Fitting a minibinder to 1,4-dihydroxy-2-naphthoyl-CoA hydrolase

A phenylalanine projects from a helix beside an exposed strand edge on our target, 1,4-dihydroxy-2-naphthoyl-CoA hydrolase from Oscillatoriales. Here we compare variants of a 76-residue minibinder at that site. Every complex is a computed model, and every binding outcome is a prediction rather than a measurement.

Target sequence: MTDLGYIYKRTIRFQDTDAAGVVYFANILAICHEAYEASLNQAGINLKSFFVNPDFAIPIVHASVDFRFPLFCGDQILIELNSEIINENSFKIQYEIGLDNSNQLIAEAITKHICINPKTRQRQPLPSAIIHWLEKA

Starting binder: HGYEVVVPRIPGATIDARIVGDELFVKARIRDPRAFQPPFDFLASLDARWEFRSASFDVIDGEIIIRARLTLSEPQ

Predicted starting complex, target first:
Amino acid sequence: MTDLGYIYKRTIRFQDTDAAGVVYFANILAICHEAYEASLNQAGINLKSFFVNPDFAIPIVHASVDFRFPLFCGDQILIELNSEIINENSFKIQYEIGLDNSNQLIAEAITKHICINPKTRQRQPLPSAIIHWLEKA
Amino acid sequence: HGYEVVVPRIPGATIDARIVGDELFVKARIRDPRAFQPPFDFLASLDARWEFRSASFDVIDGEIIIRARLTLSEPQ
């Protein structure tokens, strides 16, 4: 597992919460996806051409979240990303979500990504720019 | 247990929900994602006392499998 050296800071907004006033599964994953996008952008990867690319697509094929404590509107969070190349075609990102100014782990999420040819949907090797990003400390 | 969850019938998807003690287990299999809204609206409609403990989705053979485990919160 490689530390991408990126910490995403975010304040939980009212719109992130459900009727019970807490962040639920889909919204925390969307926030993790924001952190994933920010990490790619910091590495110099153009997000528009990355997500709409004729030569490759890197969809998420698995995501999971384990909640240890609820998150509420106004909570200040930090998301730390760690990466692992699974094989030549795939990788995973682990997200550790904690409160700002705390060592308390609030939640942990995982996304697994597979590189495919957009036309044939067959697996293909990760682009070199993505491998470089995954290997960055 | 004393709790009930009404599971909607949605074309292109199967949702199974069961309560065991104070835990609620939800599994959704989405066979046609173009015909089904994500089960997140359903999960968001649950009684506010149900708290997420874990959730995941997988894409397997063109189908989306969503699993969630929730527990009842105890006011103190």
């Amino acid at each position: 597992m490689t530390d991408l050296g990126y910490i995403y800071k975010r304040t939980i907004r009212f719109q992130d919460t459900d009727a019970a006033g807490v962040v639920y599964f889909a919204n925390i994953l969307a926030i993790c996806h924001e952190a994933y996008e920010a990490s790619l952008n910091q590495a110099g990867i153009n997000l528009k051409s990355f997500f709409v690319n004729p030569d490759f697509a890197i969809p998420i094929v698995h995501a999971s979240v384990d909640f240890r404590f609820p998150l509420f509107c106004g909570d200040q969070i930090l998301i730390e990303l760690n990466s692992e190349i699974i094989n030549e075609n795939s990788f995973k990102i682990q997200y550790e979500i904690g409160l700002d100014n705390s060592n308390q782990l609030i939640a942990e999420a995982i996304t697994k990504h597979i590189c495919i040819n957009p036309k044939t949907r067959q697996r293909q090797p990760l682009p070199s720019a993505i491998i470089h990003w995954l290997e960055k400390a | 247990h004393g709790y009930e969850v009404v599971v909607p019938r949605i074309p292109g998807a199967t949702i199974d929900a069961r309560i065991v003690g104070d835990e609620l287990f939800v599994k959704a299999r989405i066979r046609d994602p173009r015909a089904f809204q994500p089960p997140f609206d359903f999960l968001a409609s649950l009684d506010a006392r149900w708290e997420f403990r874990s959730a995941s989705f997988d894409v397997i053979d063109g189908e989306i499998i969503i699993r969630a485990r929730l527990t009842l919160s105890e006011p103190q």

That phenylalanine is target Phe25, next to Tyr24. The binder's third strand pairs with the target strand running from Val61 to Phe67, while its first helix meets target Ala20, Phe25 and Ala26. Each design alters the parent, meaning the best binder so far, and is compared with it. Residues belong to the binder unless marked as the target's.

Problem: Will the target be bound less tightly after Arg53Glu and Phe57Gly?

Solution: Yes, weaker binding is predicted. In the parent, these positions form backbone hydrogen bonds with target Phe67 and Ala63. Flexible glycine may loosen the strand, but the variant cannot be placed reliably, and neither substitution can be blamed alone.

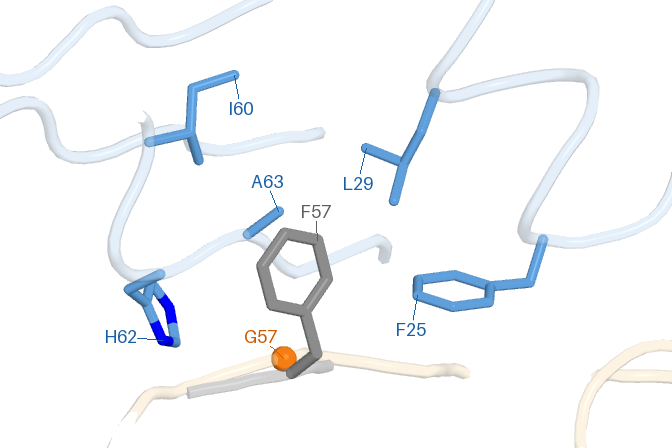
Phe57Gly overlaid on the parent's pose, with the old side chain gray, the new residue orange, and target Phe25, Leu29 and Ala63 blue. Here and below, any dashes link polar atoms that lie close in one sampled model; the text goes by what most predictions agree on, which may be fewer bonds.

Problem: True or false: the Arg53Gly variant binds less tightly than the parent.

Solution: False; predicted binding is roughly equal. The backbone bond to target Phe67 needs no side chain and survives. The binder shifts, with Phe52 leaving target Phe25 and binder Leu70 reaching it.

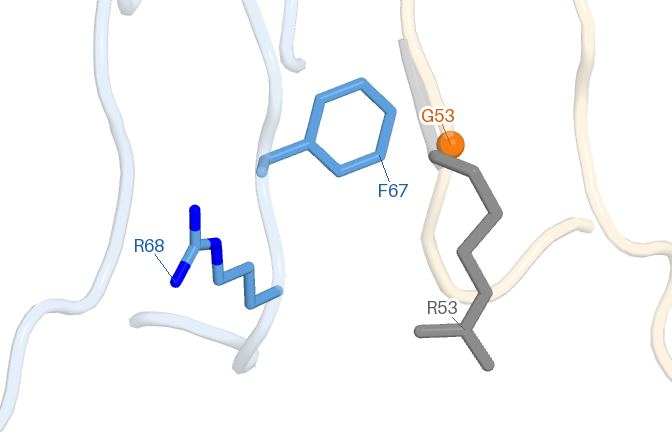
Arg53Gly beside target Phe67 and Arg68.

Problem: Are Phe40Leu, Asp47Met and Phe57Leu worth making together?

Solution: Probably not; binding is predicted to fall. The parent's Phe40 rests against target Phe25 and Ala26, its Phe57 meets target Ala63, and its Asp47 has no lasting partner. Without a dependable model of the variant, the cause stays open.

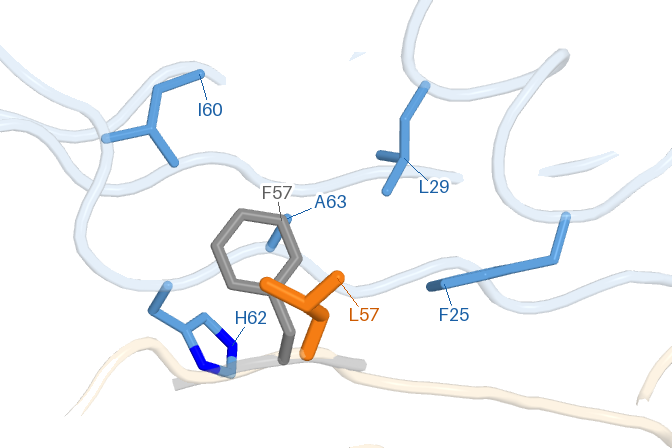
Phe57Leu near target Phe25, Leu29 and Ala63.

Problem: What do Phe57Trp and Asp58Ser do to complex formation?

Solution: It is predicted to be disfavored. Both original residues hydrogen-bond to target His62, and the variant's placement is uncertain. Tryptophan may be too bulky, or serine too short to replace aspartate.

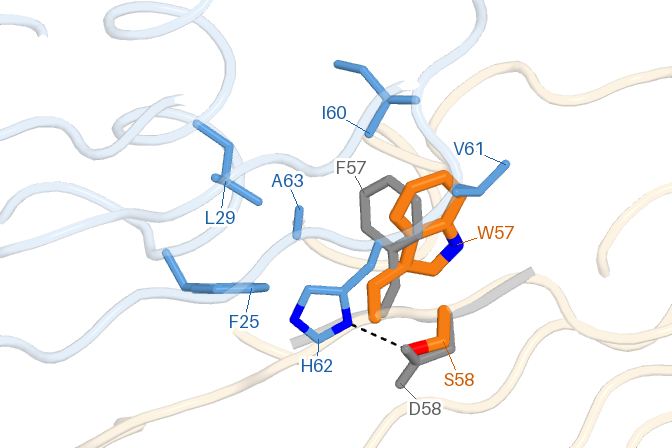
Phe57Trp and Asp58Ser near target Phe25, His62 and Ala63.

Problem: Does Ala48Leu enhance binding?

Solution: No, modelled binding is about the same. Leucine loses alanine's contact with target Ala20, while binder Phe40 gains one with target Leu29, perhaps an even trade.

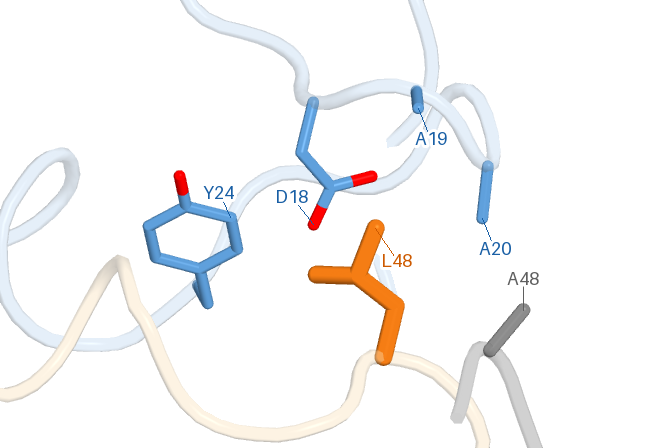
Ala48Leu near target Asp18, Ala20 and Tyr24.

Problem: Do Phe52His and Ala55Val strengthen the binder's hold?

Solution: No, it is expected to stay roughly where it was. Histidine keeps only target Phe67 from an aromatic cluster that also includes target Tyr24 and Phe25. Valine, which generally suits strands, preserves alanine's packing against target Phe25 and its backbone bond to target Val65.

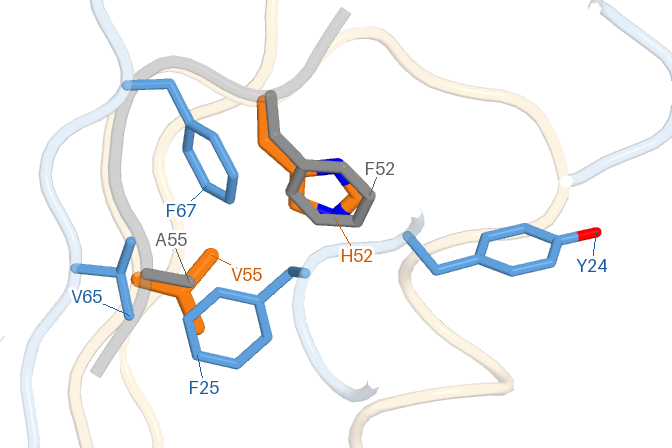
Phe52His and Ala55Val with target Tyr24, Phe25, Val65 and Phe67.

Problem: Will the target be bound less tightly after Phe40Leu and Ala44Glu?

Solution: No, far tighter binding is predicted, and this becomes the parent. Previously, Phe40 lay against target Phe25 and Ala26, and binder Ala44 only grazed target Tyr24. Now the backbones of Leu40 and Glu44 both hydrogen-bond to that tyrosine, while Glu44 and Leu43 pack against it. Together, the substitutions seem to seat the helix around its ring.

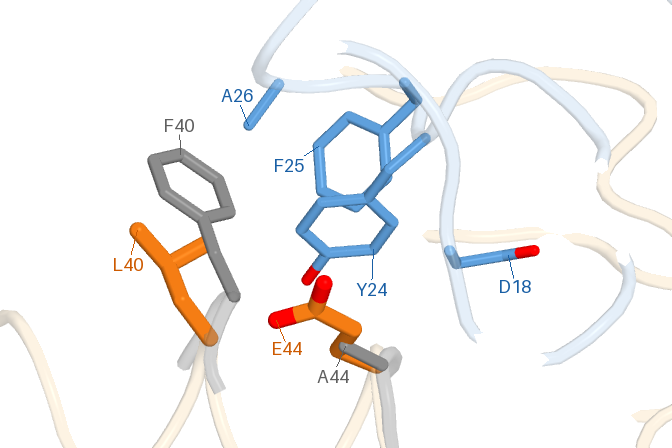
Phe40Leu and Ala44Glu with target Tyr24, Phe25 and Ala26.

Problem: True or false: the Phe57Ile variant binds less tightly than the parent.

Solution: False; it is predicted to bind more tightly and is carried forward. Isoleucine gives up the ring's contact with target Leu29 but keeps target Phe25 and the backbone bond to target Ala63. Its beta-branched shape may steady the strand while still supplying a hydrophobic surface.

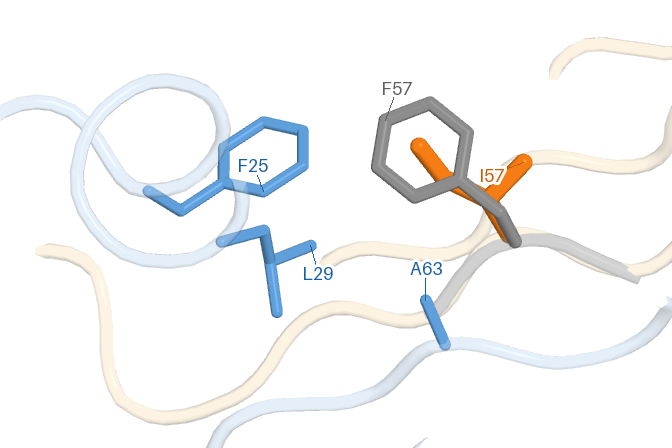
Phe57Ile with target Phe25, Leu29 and Ala63.

Problem: Is Ser54Asp worth making?

Solution: Probably not; predicted binding falls sharply. Serine sits against target Asp66, whereas aspartate hardly reaches it. Repulsion between the carboxylates is a likely reason, and binder Asp47 also ends up near another negative charge, target Asp18.

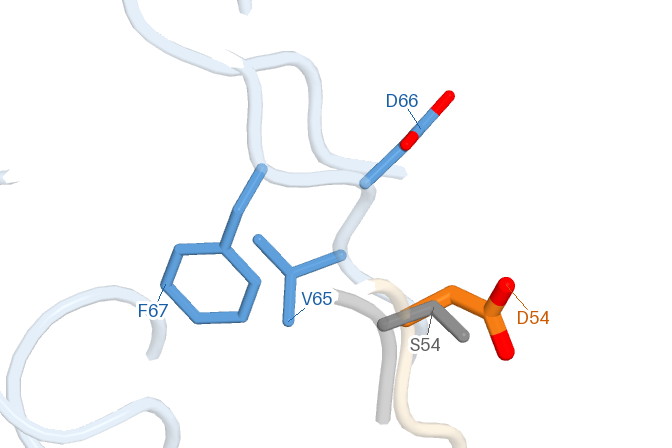
Ser54Asp beside target Val65, Asp66 and Phe67.

Problem: What does Phe52Glu do to complex formation?

Solution: It is predicted to be strongly disfavored. Phenylalanine touches target Tyr24 and Phe25, glutamate keeps only the latter, and binder Glu44 loses its bond to the tyrosine. Since histidine is tolerated in an earlier pairing, the trouble may be adding a charge or losing a ring.

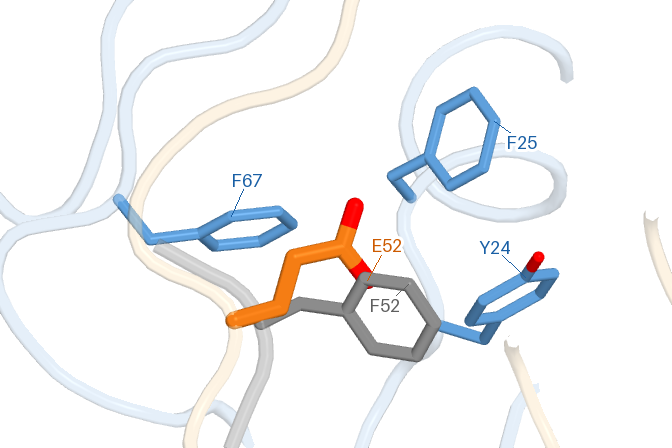
Phe52Glu among target Tyr24, Phe25 and Phe67.

Problem: Do Asp47Gly and Ser73Arg enhance binding?

Solution: No, computed binding is essentially unaltered. Neither original residue has a steady partner. Glycine skims target Asp18 and Ala20, and arginine skims target Ala20 and Val22, while binder Ala48 and Val59 lose packing.

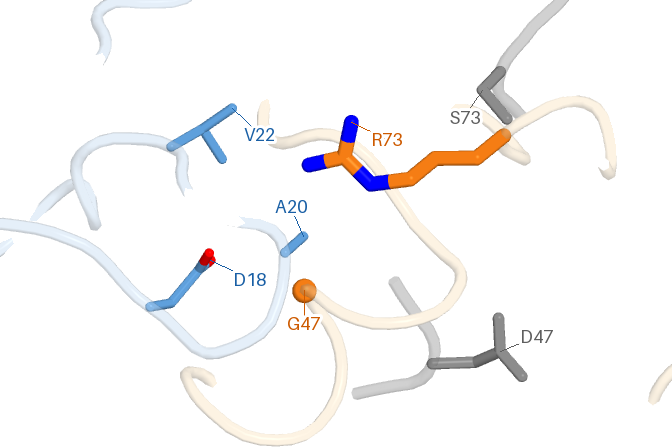
Asp47Gly and Ser73Arg near target Asp18, Ala20 and Val22.

Problem: Do Ile57Arg and Val59Ile strengthen the binder's hold?

Solution: No, it is predicted to weaken. Both backbone bonds persist, but position 57 stops packing against target Phe25 and position 59 against target Val61. Charged arginine plausibly suits this hydrophobic spot poorly, though either substitution could contribute.

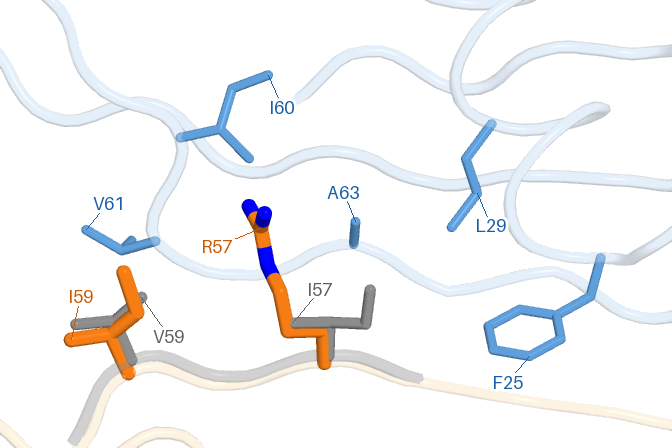
Ile57Arg and Val59Ile with target Phe25, Val61 and Ala63.

Problem: Will the target be bound less tightly after Asp47Gly alone?

Solution: No, about equally tightly in the model. An unengaged aspartate gives way to a glycine that just brushes target Asp18 and Ala20. Binder Leu40 and Ala48 shed some packing at no evident cost.

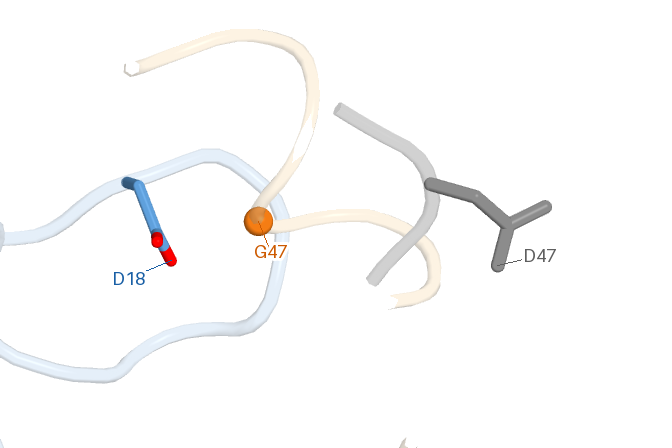
Asp47Gly near target Asp18, with the parent overlaid on the new pose.

Problem: True or false: Ser73Arg alone makes the binder hold less tightly.

Solution: False; predicted binding is roughly equal. Arginine reaches farther from its loop than serine, but its glancing contact with target Ala20 and Val22 apparently adds little.

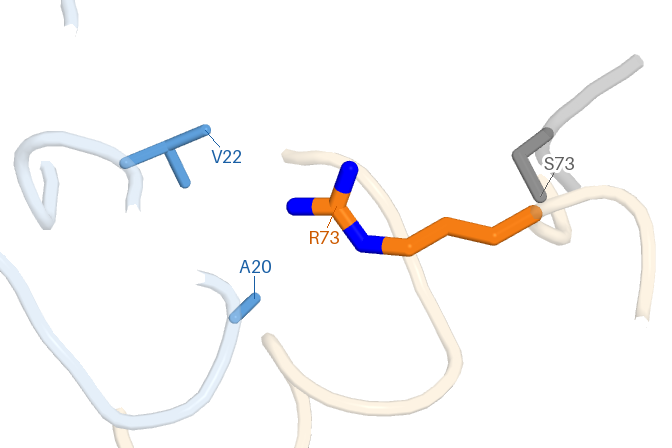
Ser73Arg near target Ala20 and Val22.

Problem: Are Glu44Gly and Arg53Phe worth making?

Solution: Probably not; a large loss of binding is predicted. Phe53 keeps the backbone bond to target Phe67, but Gly44 loses the hydrogen bond and close packing with target Tyr24. Glycine, which also tends to destabilize helices, is the likelier cause, although it is not tested alone.

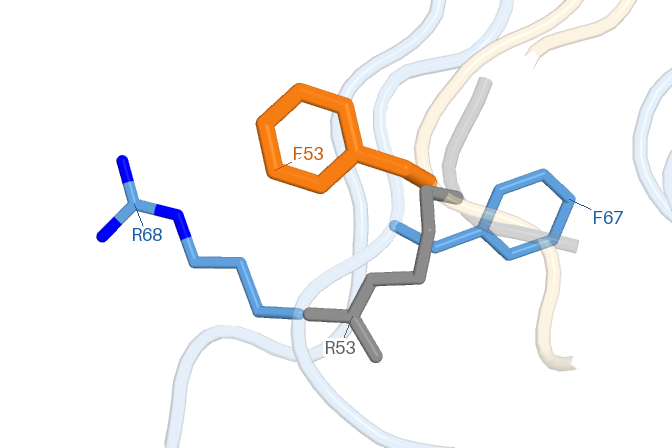
Arg53Phe beside target Phe67 and Arg68.

Problem: What do Ile57Met and Asp58Tyr do to complex formation?

Solution: It is predicted to be heavily disfavored. Methionine loses isoleucine's contact with target Phe25, and tyrosine touches target His62 without aspartate's hydrogen bond. Binder Glu44 also loses its bond to target Tyr24, so several losses may add up.

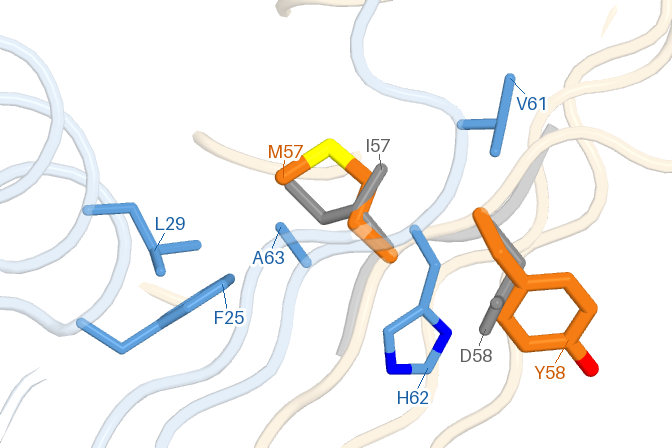
Ile57Met and Asp58Tyr with target Phe25, His62 and Ala63.

Problem: Do Pro39Val, Asp47Gly and Ser73Arg enhance binding?

Solution: Yes, predicted binding improves, making this the parent. Arg73 now settles against target Ala20 as binder Ala48 leaves it, and Leu40 trades target Phe25 for target Ala26. The last two substitutions are neutral as a pair, so Pro39Val appears to tip the balance in this combination. Neither proline nor valine steadily touches the target, so direct contacts do not explain why.

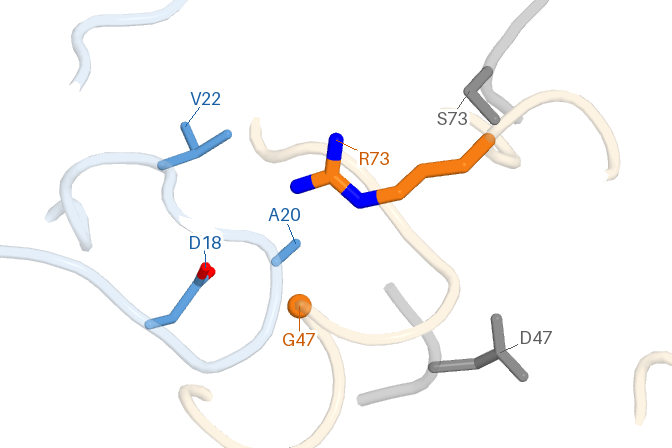
Asp47Gly and Ser73Arg with target Asp18, Ala20 and Val22.

Problem: Do Gly47Tyr and Val59Ile strengthen the binder's hold?

Solution: No, weaker binding is expected. Unlike glycine, tyrosine packs against target Asp18, Val22 and Tyr24 and hydrogen-bonds to the target backbone, while Ile59 keeps valine's contacts. However, Leu40 loses target Ala26 and binder Phe52 loses target Tyr24. The new contacts may displace more useful ones.

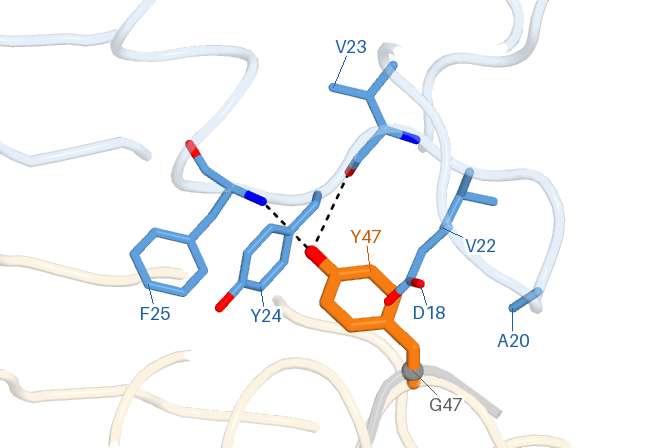
Gly47Tyr among target Asp18, Val22, Tyr24 and Phe25.

The best design overall carries Pro39Val, Phe40Leu, Ala44Glu, Asp47Gly, Phe57Ile and Ser73Arg. Its interface is modelled with confidence, and it is predicted to bind far better than the start.

Final binder: HGYEVVVPRIPGATIDARIVGDELFVKARIRDPRAFQPVLDFLESLGARWEFRSASIDVIDGEIIIRARLTLREPQ

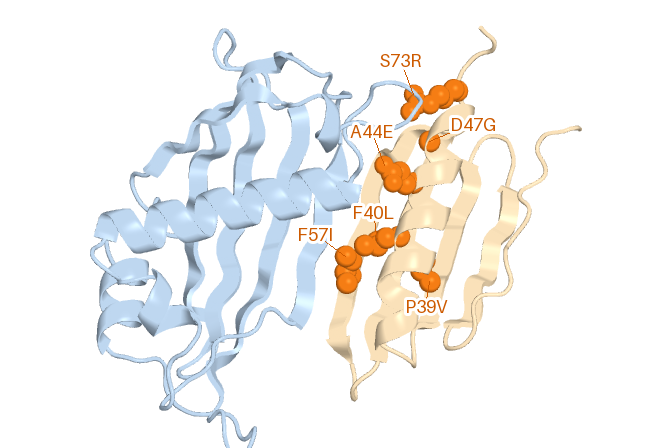
The final complex, with the target pale blue, the binder pale orange and the side chains that differ from the start as orange spheres.

For this target, the predictions favor a paired strand backed by a helix fitted around target Tyr24. Binder positions 53, 55, 57 and 59 supply the strand's backbone bonds, and position 53 can do so without a side chain. Phe52, Ala55 and Ile57 give target Phe25 a hydrophobic cover, small neutral Ser54 faces target Asp66, and binder Asp58 hydrogen-bonds to target His62. On the helix, the favored set is Leu40, Leu43 and Glu44, with a further gain when Val39 joins Gly47 and the loop's Arg73.

The predictions argue against negative charge at binder positions 52 and 54. Less directly, since these come in combinations, they also argue against glycine at 44, tyrosine at 47, long flexible side chains at 57, and replacing Asp58 or Val59.